Designing a nanobody against a Roseimaritima cyclotransferase

The target is gamma-L-glutamyl-butirosin B gamma-glutamyl cyclotransferase from Roseimaritima.

Target sequence: MNAEWFFVYGTLKCGQCREMCWPATPLQVQTGFVRGSLIDLVDYPGLLPGEDWVRGEIWQIAAPQVTETLRVLDAIEGYQVAGGSDNLYDRRRVEVYRAMEDRQPTVTAYTYWYVAPHPHSATLVPRSPQRDYLEWPTGETS

Starting nanobody, numbered sequentially rather than by an antibody scheme: DVQLVESGGGLVQPGGSLRLSCAASESISRFRFVAWYRQGPGEQRELVAVIFRSGYINYADSVKGRFTISRDNAKNMVYLLMSNLRPEDTAVYYCNRNERGPWGQGTQVTVSS

The two are predicted to dock like this:
């Protein structure tokens, strides 16, 4: 079994409130970009399909720790294999680019796609003329 | 907006125990998580414990084995049972369902001989 990459874009990132919840120290953490769109659920973000760049981090987890990391992150993200409509997020693979200018992705990573209904308070993160990517936190909103 | 109100703090001697309560104005089963944070004098606010909708729990290393987070969905309550308290646990404790606030008033815990 090889090391695995996890793409995180919300509370699990360095400096965010759930960083301490990772069950293992990563081999490395780097910036990464995926194609999609981003919903701001106020308390945490959601990754949605889309054509924008979403900036996040890729965490490399050593092979012996991958199974436990999947179990813990699934629990944090509210994902169960047989969860159906009860899931908050769905775990899938995603192609991750190290830079937006790259023509080929660098790695394939696990990530968590938001699949629950959108609450009324949720907003799509808009494109900004100042940035070529979407990111959470989006800055102070109110 | 959801209101979370902390209570149960007080003055306690080293080695003592307290149970903090977090009362929610809405059903806590709708929250992805509820967490306890604390902020000591002149310090940054730090995460203490978190309970996720799945029931998964995580603790800061500094409190593992001494603090227990729990919830009662029927009463819309989240609790933090603190045991074997030490002076370094002195802080204002907050419960919250996000990392950015808004924050409530918190509840003061003071551990002093």
């Amino acid at each position: 079994m090889n090391a695995e990459w996890f793409f995180v874009y919300g509370t699990l990132k360095c400096g965010q409130c759930r960083e301490m919840c990772w069950p293992a120290t990563p081999l490395q953490v780097q910036t990464g970009f995926v194609r999609g769109s981003l919903i701001d659920l106020v308390d945490y973000p959601g990754l949605l399909p889309g054509e924008d760049w979403v900036r996040g981090e890729i965490w490399q987890i050593a092979a012996p720790q991958v199974t436990e990391t999947l179990r813990v992150l699934d629990a944090i993200e509210g994902y169960q294999v047989a969860g159906g409509s009860d899931n908050l997020y769905d775990r899938r693979r995603v192609e991750v680019y190290r830079a937006m200018e790259d023509r080929q992705p660098t790695v394939t990573a696990y990530t968590y796609w938001y699949v629950a209904p959108h609450p009324h308070s949720a907003t799509l993160v808009p494109r900004s003329p100042q940035r070529d990517y979407l990111e959470w936190p989006t800055g102070e909103t109110s | 907006d959801v209101q979370l109100v902390e209570s149960g703090g007080g003055l306690v001697q080293p080695g003592g125990s307290l149970r903090l309560s977090c009362a929610a104005s809405e059903s806590i089963s709708r929250f992805r998580f509820v967490a306890w944070y604390r902020q000591g004098p002149g310090e940054q606010r730090e995460l203490v414990a978190v309970i996720f909708r799945s029931g998964y729990i995580n603790y800061a290393d500094s409190v593992k084995g001494r603090f227990t987070i729990s919830r009662d969905n029927a009463k819309n309550m989240v609790y933090l049972l603190m045991s074997n308290l030490r002076p370094e646990d002195t802080a204002v404790y907050y419960c919250n369902r996000n990392e950015r606030g808004p924050w409530g008033q918190g509840t003061q815990v003071t551990v002093s001989s």

Nothing here is measured; all structures and outcomes are computed predictions.

The first candidate carries Phe33→Pro in the binder's CDR1, and its predicted affinity is lower than that of the parent, the best design so far. Phe33 rests against target Arg18, while the proline variant yields no reliable pose to compare. Proline restricts the backbone and lacks an amide hydrogen, so it may distort the loop. The parent stays.

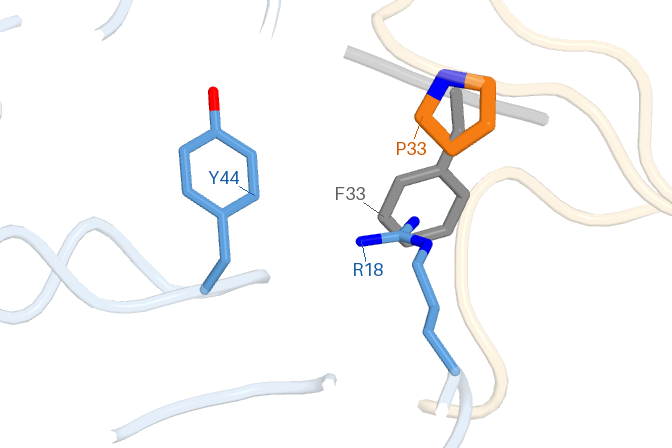
Phe33→Pro near target Arg18 and Tyr44, with the old side chain gray, the new one orange and target residues blue. Here and below, any dashes link polar atoms that lie close in one sampled model; some don't hold up in repeat predictions, and the text doesn't count them.

According to the model, Asn58→Phe in CDR2 probably boosts affinity. Both side chains lie against Met20 and Cys21 on a target helix, and an aromatic ring plausibly suits these nonpolar, sulfur-containing residues better than a small polar amide does. Although binder Phe52 loses touch with target Cys21, the mutation is carried forward.

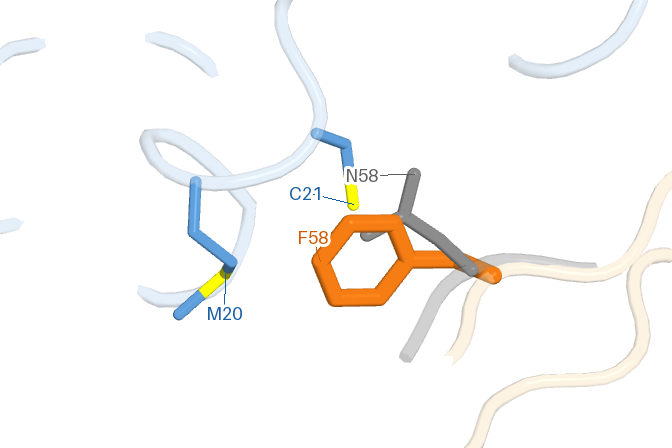
Asn58→Phe beside target Met20 and Cys21.

For Phe33→Leu in CDR1, we would expect stronger binding than the parent's. In this parent the ring only grazes target Arg18 and Tyr44. Leucine makes no lasting target contact, and binder Phe52 also leaves Arg18, so the contacts do not explain the gain. This candidate becomes the parent.

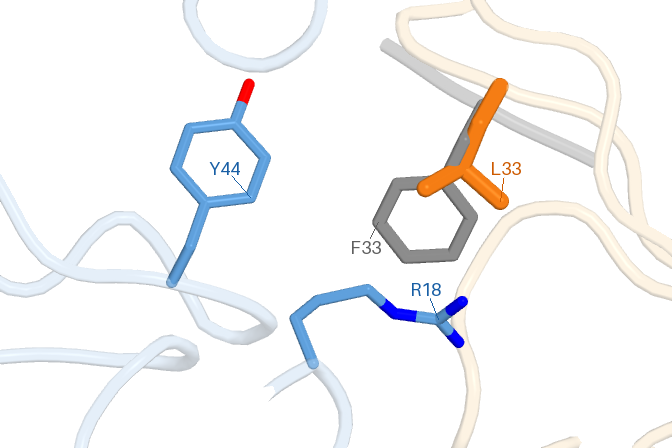
Phe33→Leu with target Arg18 and Tyr44.

The CDR2 candidate Phe52→Gly behaves in the model as a severely compromised binder. Phe52 sits against Ile76 on a target helix, and with glycine there the binder cannot be placed with confidence. Removing the ring probably sacrifices hydrophobic packing and may also loosen the loop. Phe52 is retained.

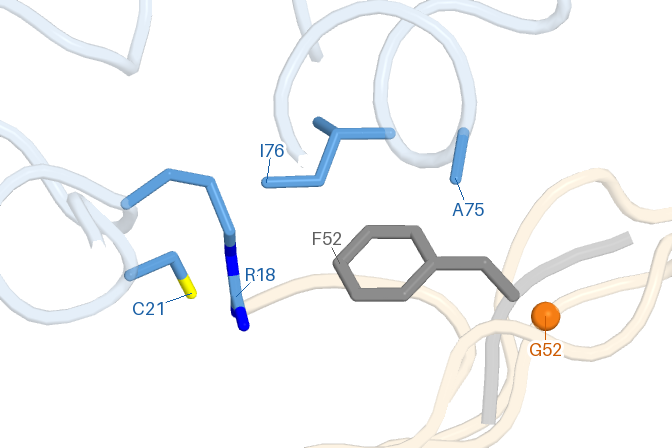
Phe52→Gly laid onto the parent's pose, with target Arg18, Cys21, Ala75 and Ile76.

The bottom line on Arg32→Lys in CDR1 is improved predicted binding. Arginine lies against target Tyr44 and Leu88 and forms a salt bridge with Glu77. Lysine preserves all of this and also packs against Glu77, while binder Arg100 gains contact with target Pro137. The slimmer side chain may fit this site better while delivering the same charge. Lys32 is adopted.

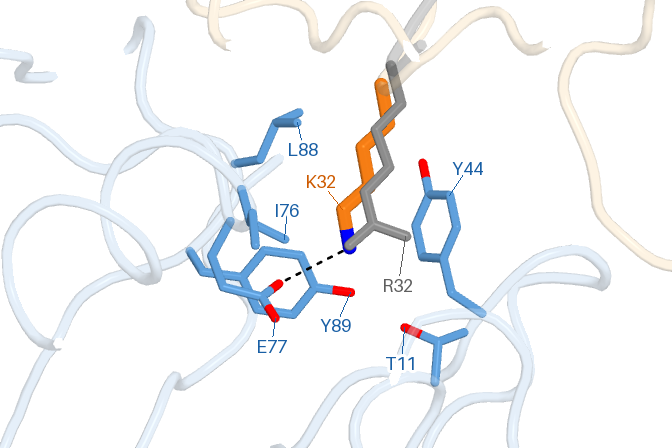
Arg32→Lys among target Tyr44, Glu77, Leu88 and their neighbors.

The candidate Lys32→Arg/Tyr56→Met, changing CDR1 and CDR2, has far lower predicted affinity than the parent. Arginine keeps the salt bridge but gives up the packing just gained. Tyr56 covers target Val72, Ala75 and Ile76, whereas methionine misses Ile76, which binder Phe58 now touches. Undoing a favorable mutation probably costs something, and poorer coverage of the helix may add to it, but Met56 is not tested alone. Neither mutation is kept.

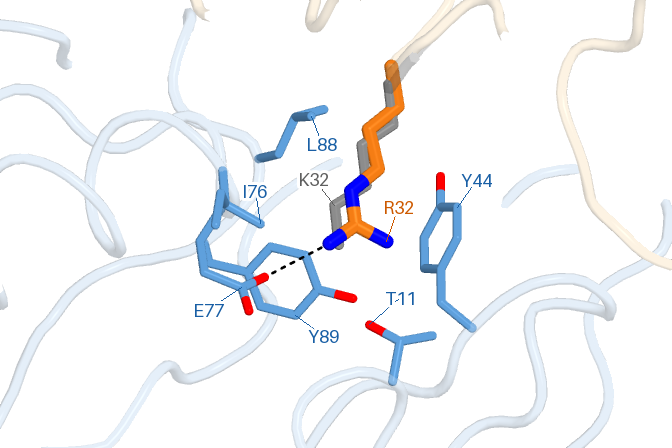
The Lys32→Arg mutation among target Tyr44, Glu77, Leu88 and their neighbors.

By the model's account, Phe31→Met/Leu33→Asp in CDR1 probably raises affinity greatly. Position 31 has no persistent target contact before or after. Leu33, which in the current parent touches target Arg18, gives way to a carboxylate that forms a salt bridge with it. Arg18 also gains packing from binder Val50 and a backbone hydrogen bond with binder Arg97. Binder Phe52 regains target Cys21, while binder Arg100 leaves target Pro137. Charge pairing is the likeliest explanation, although the two mutations are never separated. Both pass into the new parent.

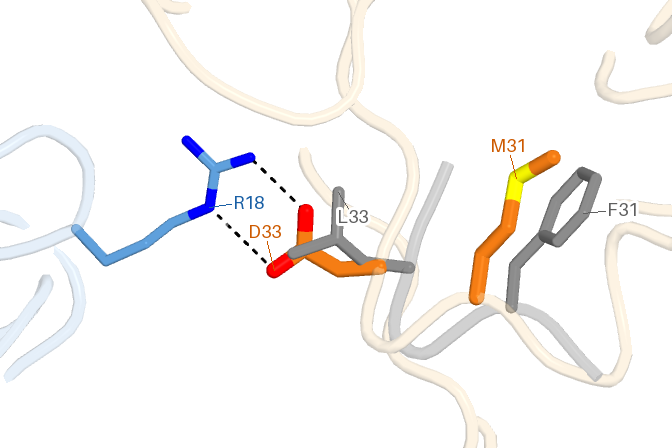
Phe31→Met/Leu33→Asp shown with target Arg18.

With Asn98→Leu in CDR3, we would expect much weaker binding than the parent's. Asparagine touches and hydrogen bonds to target Asp43. Leucine's side chain cannot make that bond and lies against target Cys17 and Arg18 instead. Binder Lys32 gains a hydrogen bond to target Tyr44 but loses its packing and salt bridge with Glu77, and framework Tyr37 loses its hydrogen bond to target Arg18. The amide thus seems to support a wider polar network, and it stays.

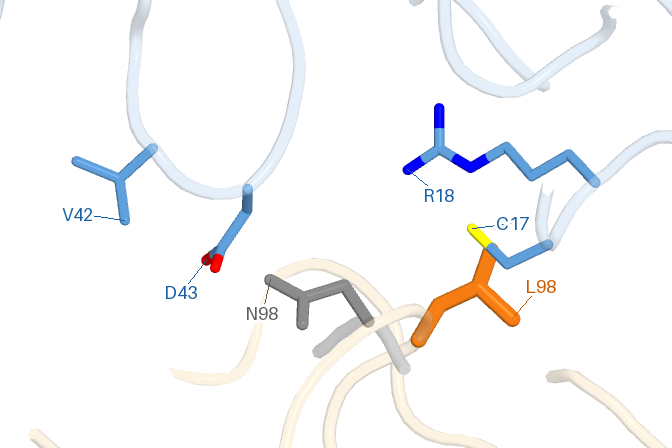
Asn98→Leu with target Cys17, Arg18, Val42 and Asp43.

Phe58→Tyr in CDR2 gives a modelled binder roughly equivalent to the parent. Either ring sits against target Met20 and Cys21, and the added hydroxyl finds no new partner. This suggests that the shared aromatic surface is what matters. The parent keeps Phe58.

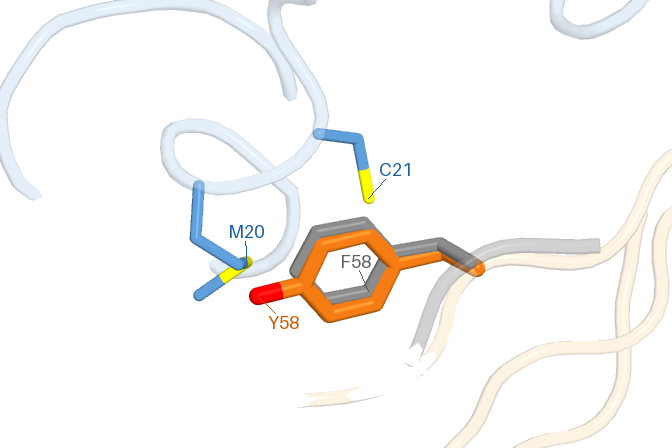
Phe58→Tyr beside target Met20 and Cys21.

For Arg97→Tyr in CDR3, the prediction comes down to poorer binding. Tyrosine still touches target Asp43, but arginine's salt bridge to it and the backbone hydrogen bond with target Arg18 disappear. Binder Arg100 picks up contact with Asp43, and binder Phe52 loses target Cys21. A neutral ring is probably a poor substitute for a cation beside this carboxylate. The mutation is dropped.

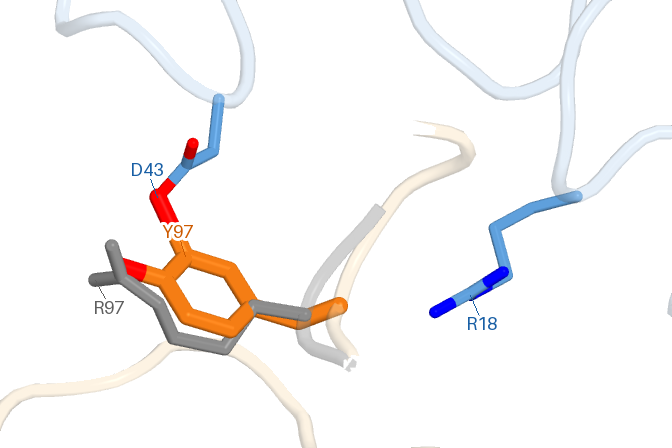
Arg97→Tyr with target Arg18 and Asp43.

The CDR2 candidate Tyr56→Thr has far lower computed affinity than the parent. Tyrosine stretches across target Val72, Ala75 and Ile76, a hydrophobic patch spanning a turn of helix, while threonine reaches only Ala75. Both residues carry a hydroxyl, but the short, branched one apparently cannot replace the ring's broad surface. Tyr56 stays.

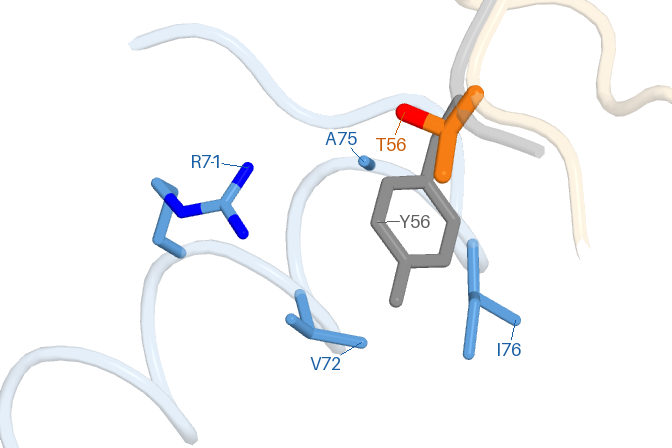
Tyr56→Thr beside target Arg71, Val72, Ala75 and Ile76.

The model suggests that Arg97→Lys in CDR3 probably leaves affinity about the same. Lysine keeps the packing and salt bridge with target Asp43, though the backbone hydrogen bond with target Arg18 is lost. Set beside the tyrosine result, this suggests that positive charge matters more here than that hydrogen bond. The parent retains Arg97.

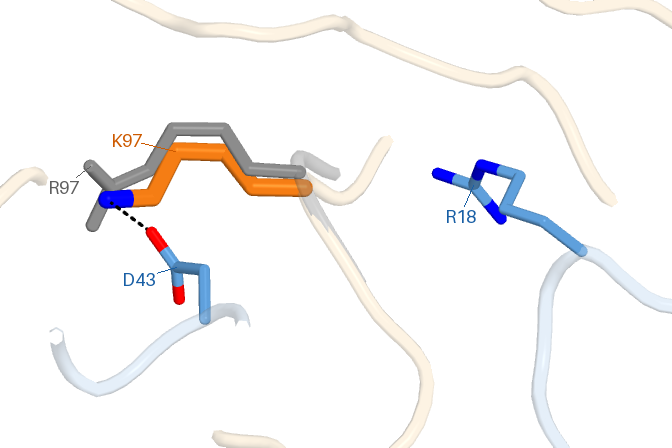
Arg97→Lys with target Arg18 and Asp43.

For Arg53→Asn in CDR2, we would expect binding on par with the parent's. Arginine hydrogen bonds to the backbone of target Asp86, whereas asparagine has no consistent target partner. A hydrogen bond to a loop may be worth little when water can readily take its place. The parent is unchanged.

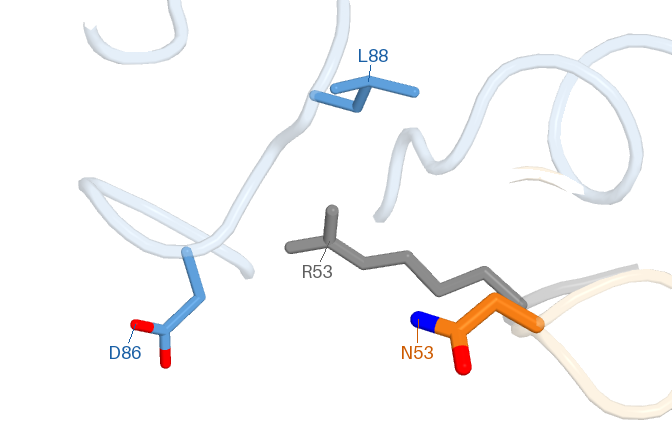
Arg53→Asn near target Asp86 and Leu88.

Glu99→Leu in CDR3 behaves in the prediction as a badly weakened binder. Glutamate touches target Cys17, and leucine reaches both Cys17 and Arg18. However, Arg18 loses its contacts with binder Tyr37 and Val50 and now lies against binder Lys32, a like charge. Binder Phe52 also leaves target Cys21, while binder Arg100 gains target Asp43. Disruption around Arg18 probably outweighs the added packing, and Glu99 is kept.

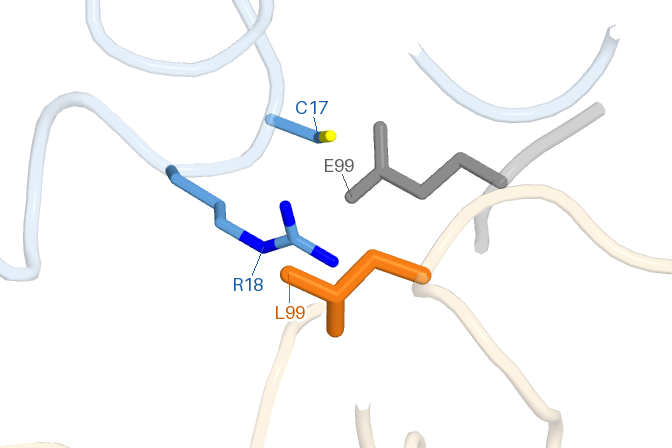
Glu99→Leu near target Cys17 and Arg18, with the parent laid onto the candidate's pose.

The upshot of Lys32→Leu in CDR1 is poorer predicted binding. In this parent, lysine nestles among target Tyr44, Glu77, Leu88 and Tyr89 and pairs its charge with Glu77. Leucine retains only Tyr44. Binder Arg53 trades its bond to target Asp86 for contact with Leu88, and binder Asn98 loses packing against target Asp43. The site appears to need both reach and a positive tip, so Lys32 stays.

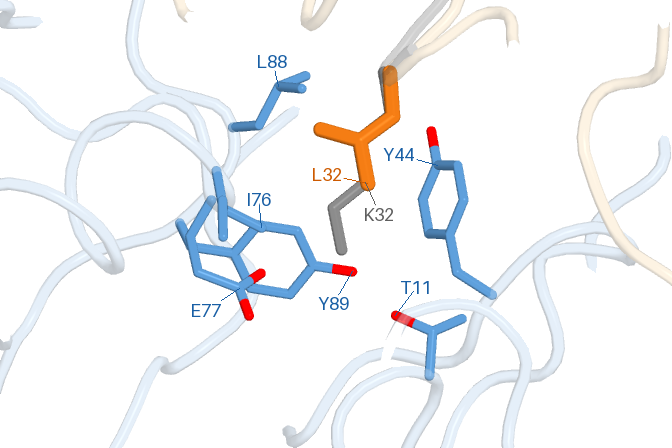
Lys32→Leu among target Tyr44, Glu77, Leu88, Tyr89 and their neighbors.

The CDR2 candidate Arg53→Tyr/Tyr56→Leu has far lower modelled affinity than the parent. Tyr53 preserves the hydrogen bond to the backbone of target Asp86 and adds contact with Leu88. Leu56 keeps target Ala75 but loses Val72 and Ile76, just as threonine does. That resemblance points to position 56, although a cost from Tyr53 cannot be excluded. Neither mutation is adopted.

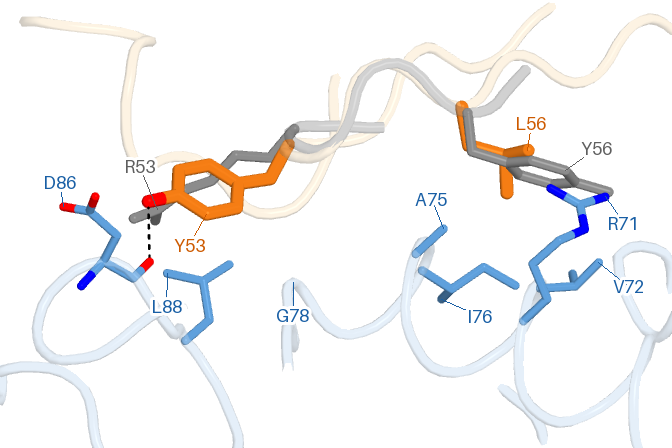
Arg53→Tyr/Tyr56→Leu with target Val72, Ala75, Ile76, Asp86, Leu88 and their neighbors.

The best design overall carries Phe31→Met/Arg32→Lys/Phe33→Asp/Asn58→Phe. It is predicted to bind far better than the starting nanobody, and its interface is modelled with confidence.

Final sequence: DVQLVESGGGLVQPGGSLRLSCAASESISRMKDVAWYRQGPGEQRELVAVIFRSGYIFYADSVKGRFTISRDNAKNMVYLLMSNLRPEDTAVYYCNRNERGPWGQGTQVTVSS

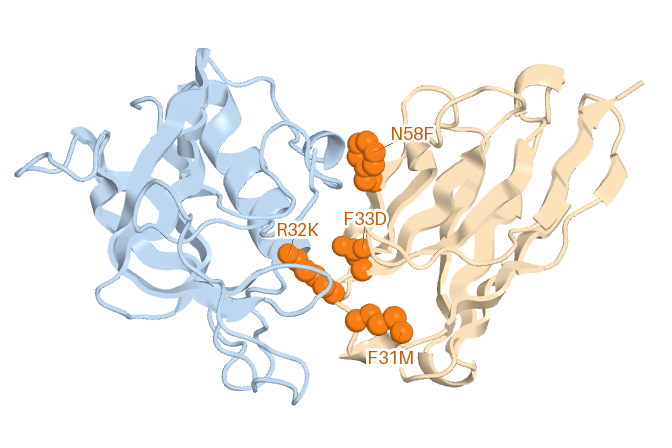
The final complex, with the target pale blue, the binder pale orange and side chains that differ from the start as orange spheres.

The predictions favor a binder that meets this target's charges with complementary partners. At binder position 32, facing target Glu77, lysine does better than arginine or leucine. Aspartate at 33 pairs with target Arg18, which binder Tyr37 and Val50 also engage, though its benefit is seen only together with Met31. Target Asp43 is best served by arginine or lysine at binder position 97 and a hydrogen-bonding asparagine at 98. Next to them, glutamate at 99 is strongly preferred to leucine.

On the target's nonpolar helical surfaces, the predictions favor aromatic side chains in CDR2: Phe52 against target Ile76, Tyr56 across target Val72, Ala75 and Ile76, and phenylalanine or tyrosine at 58 against target Met20 and Cys21. Binder position 53 appears more tolerant, accepting asparagine in place of arginine. The predictions argue against proline at 33, glycine at 52, smaller nonaromatic residues at 56, loss of the positive charge at 32 or 97, and leucine in place of the polar residues at 98 and 99.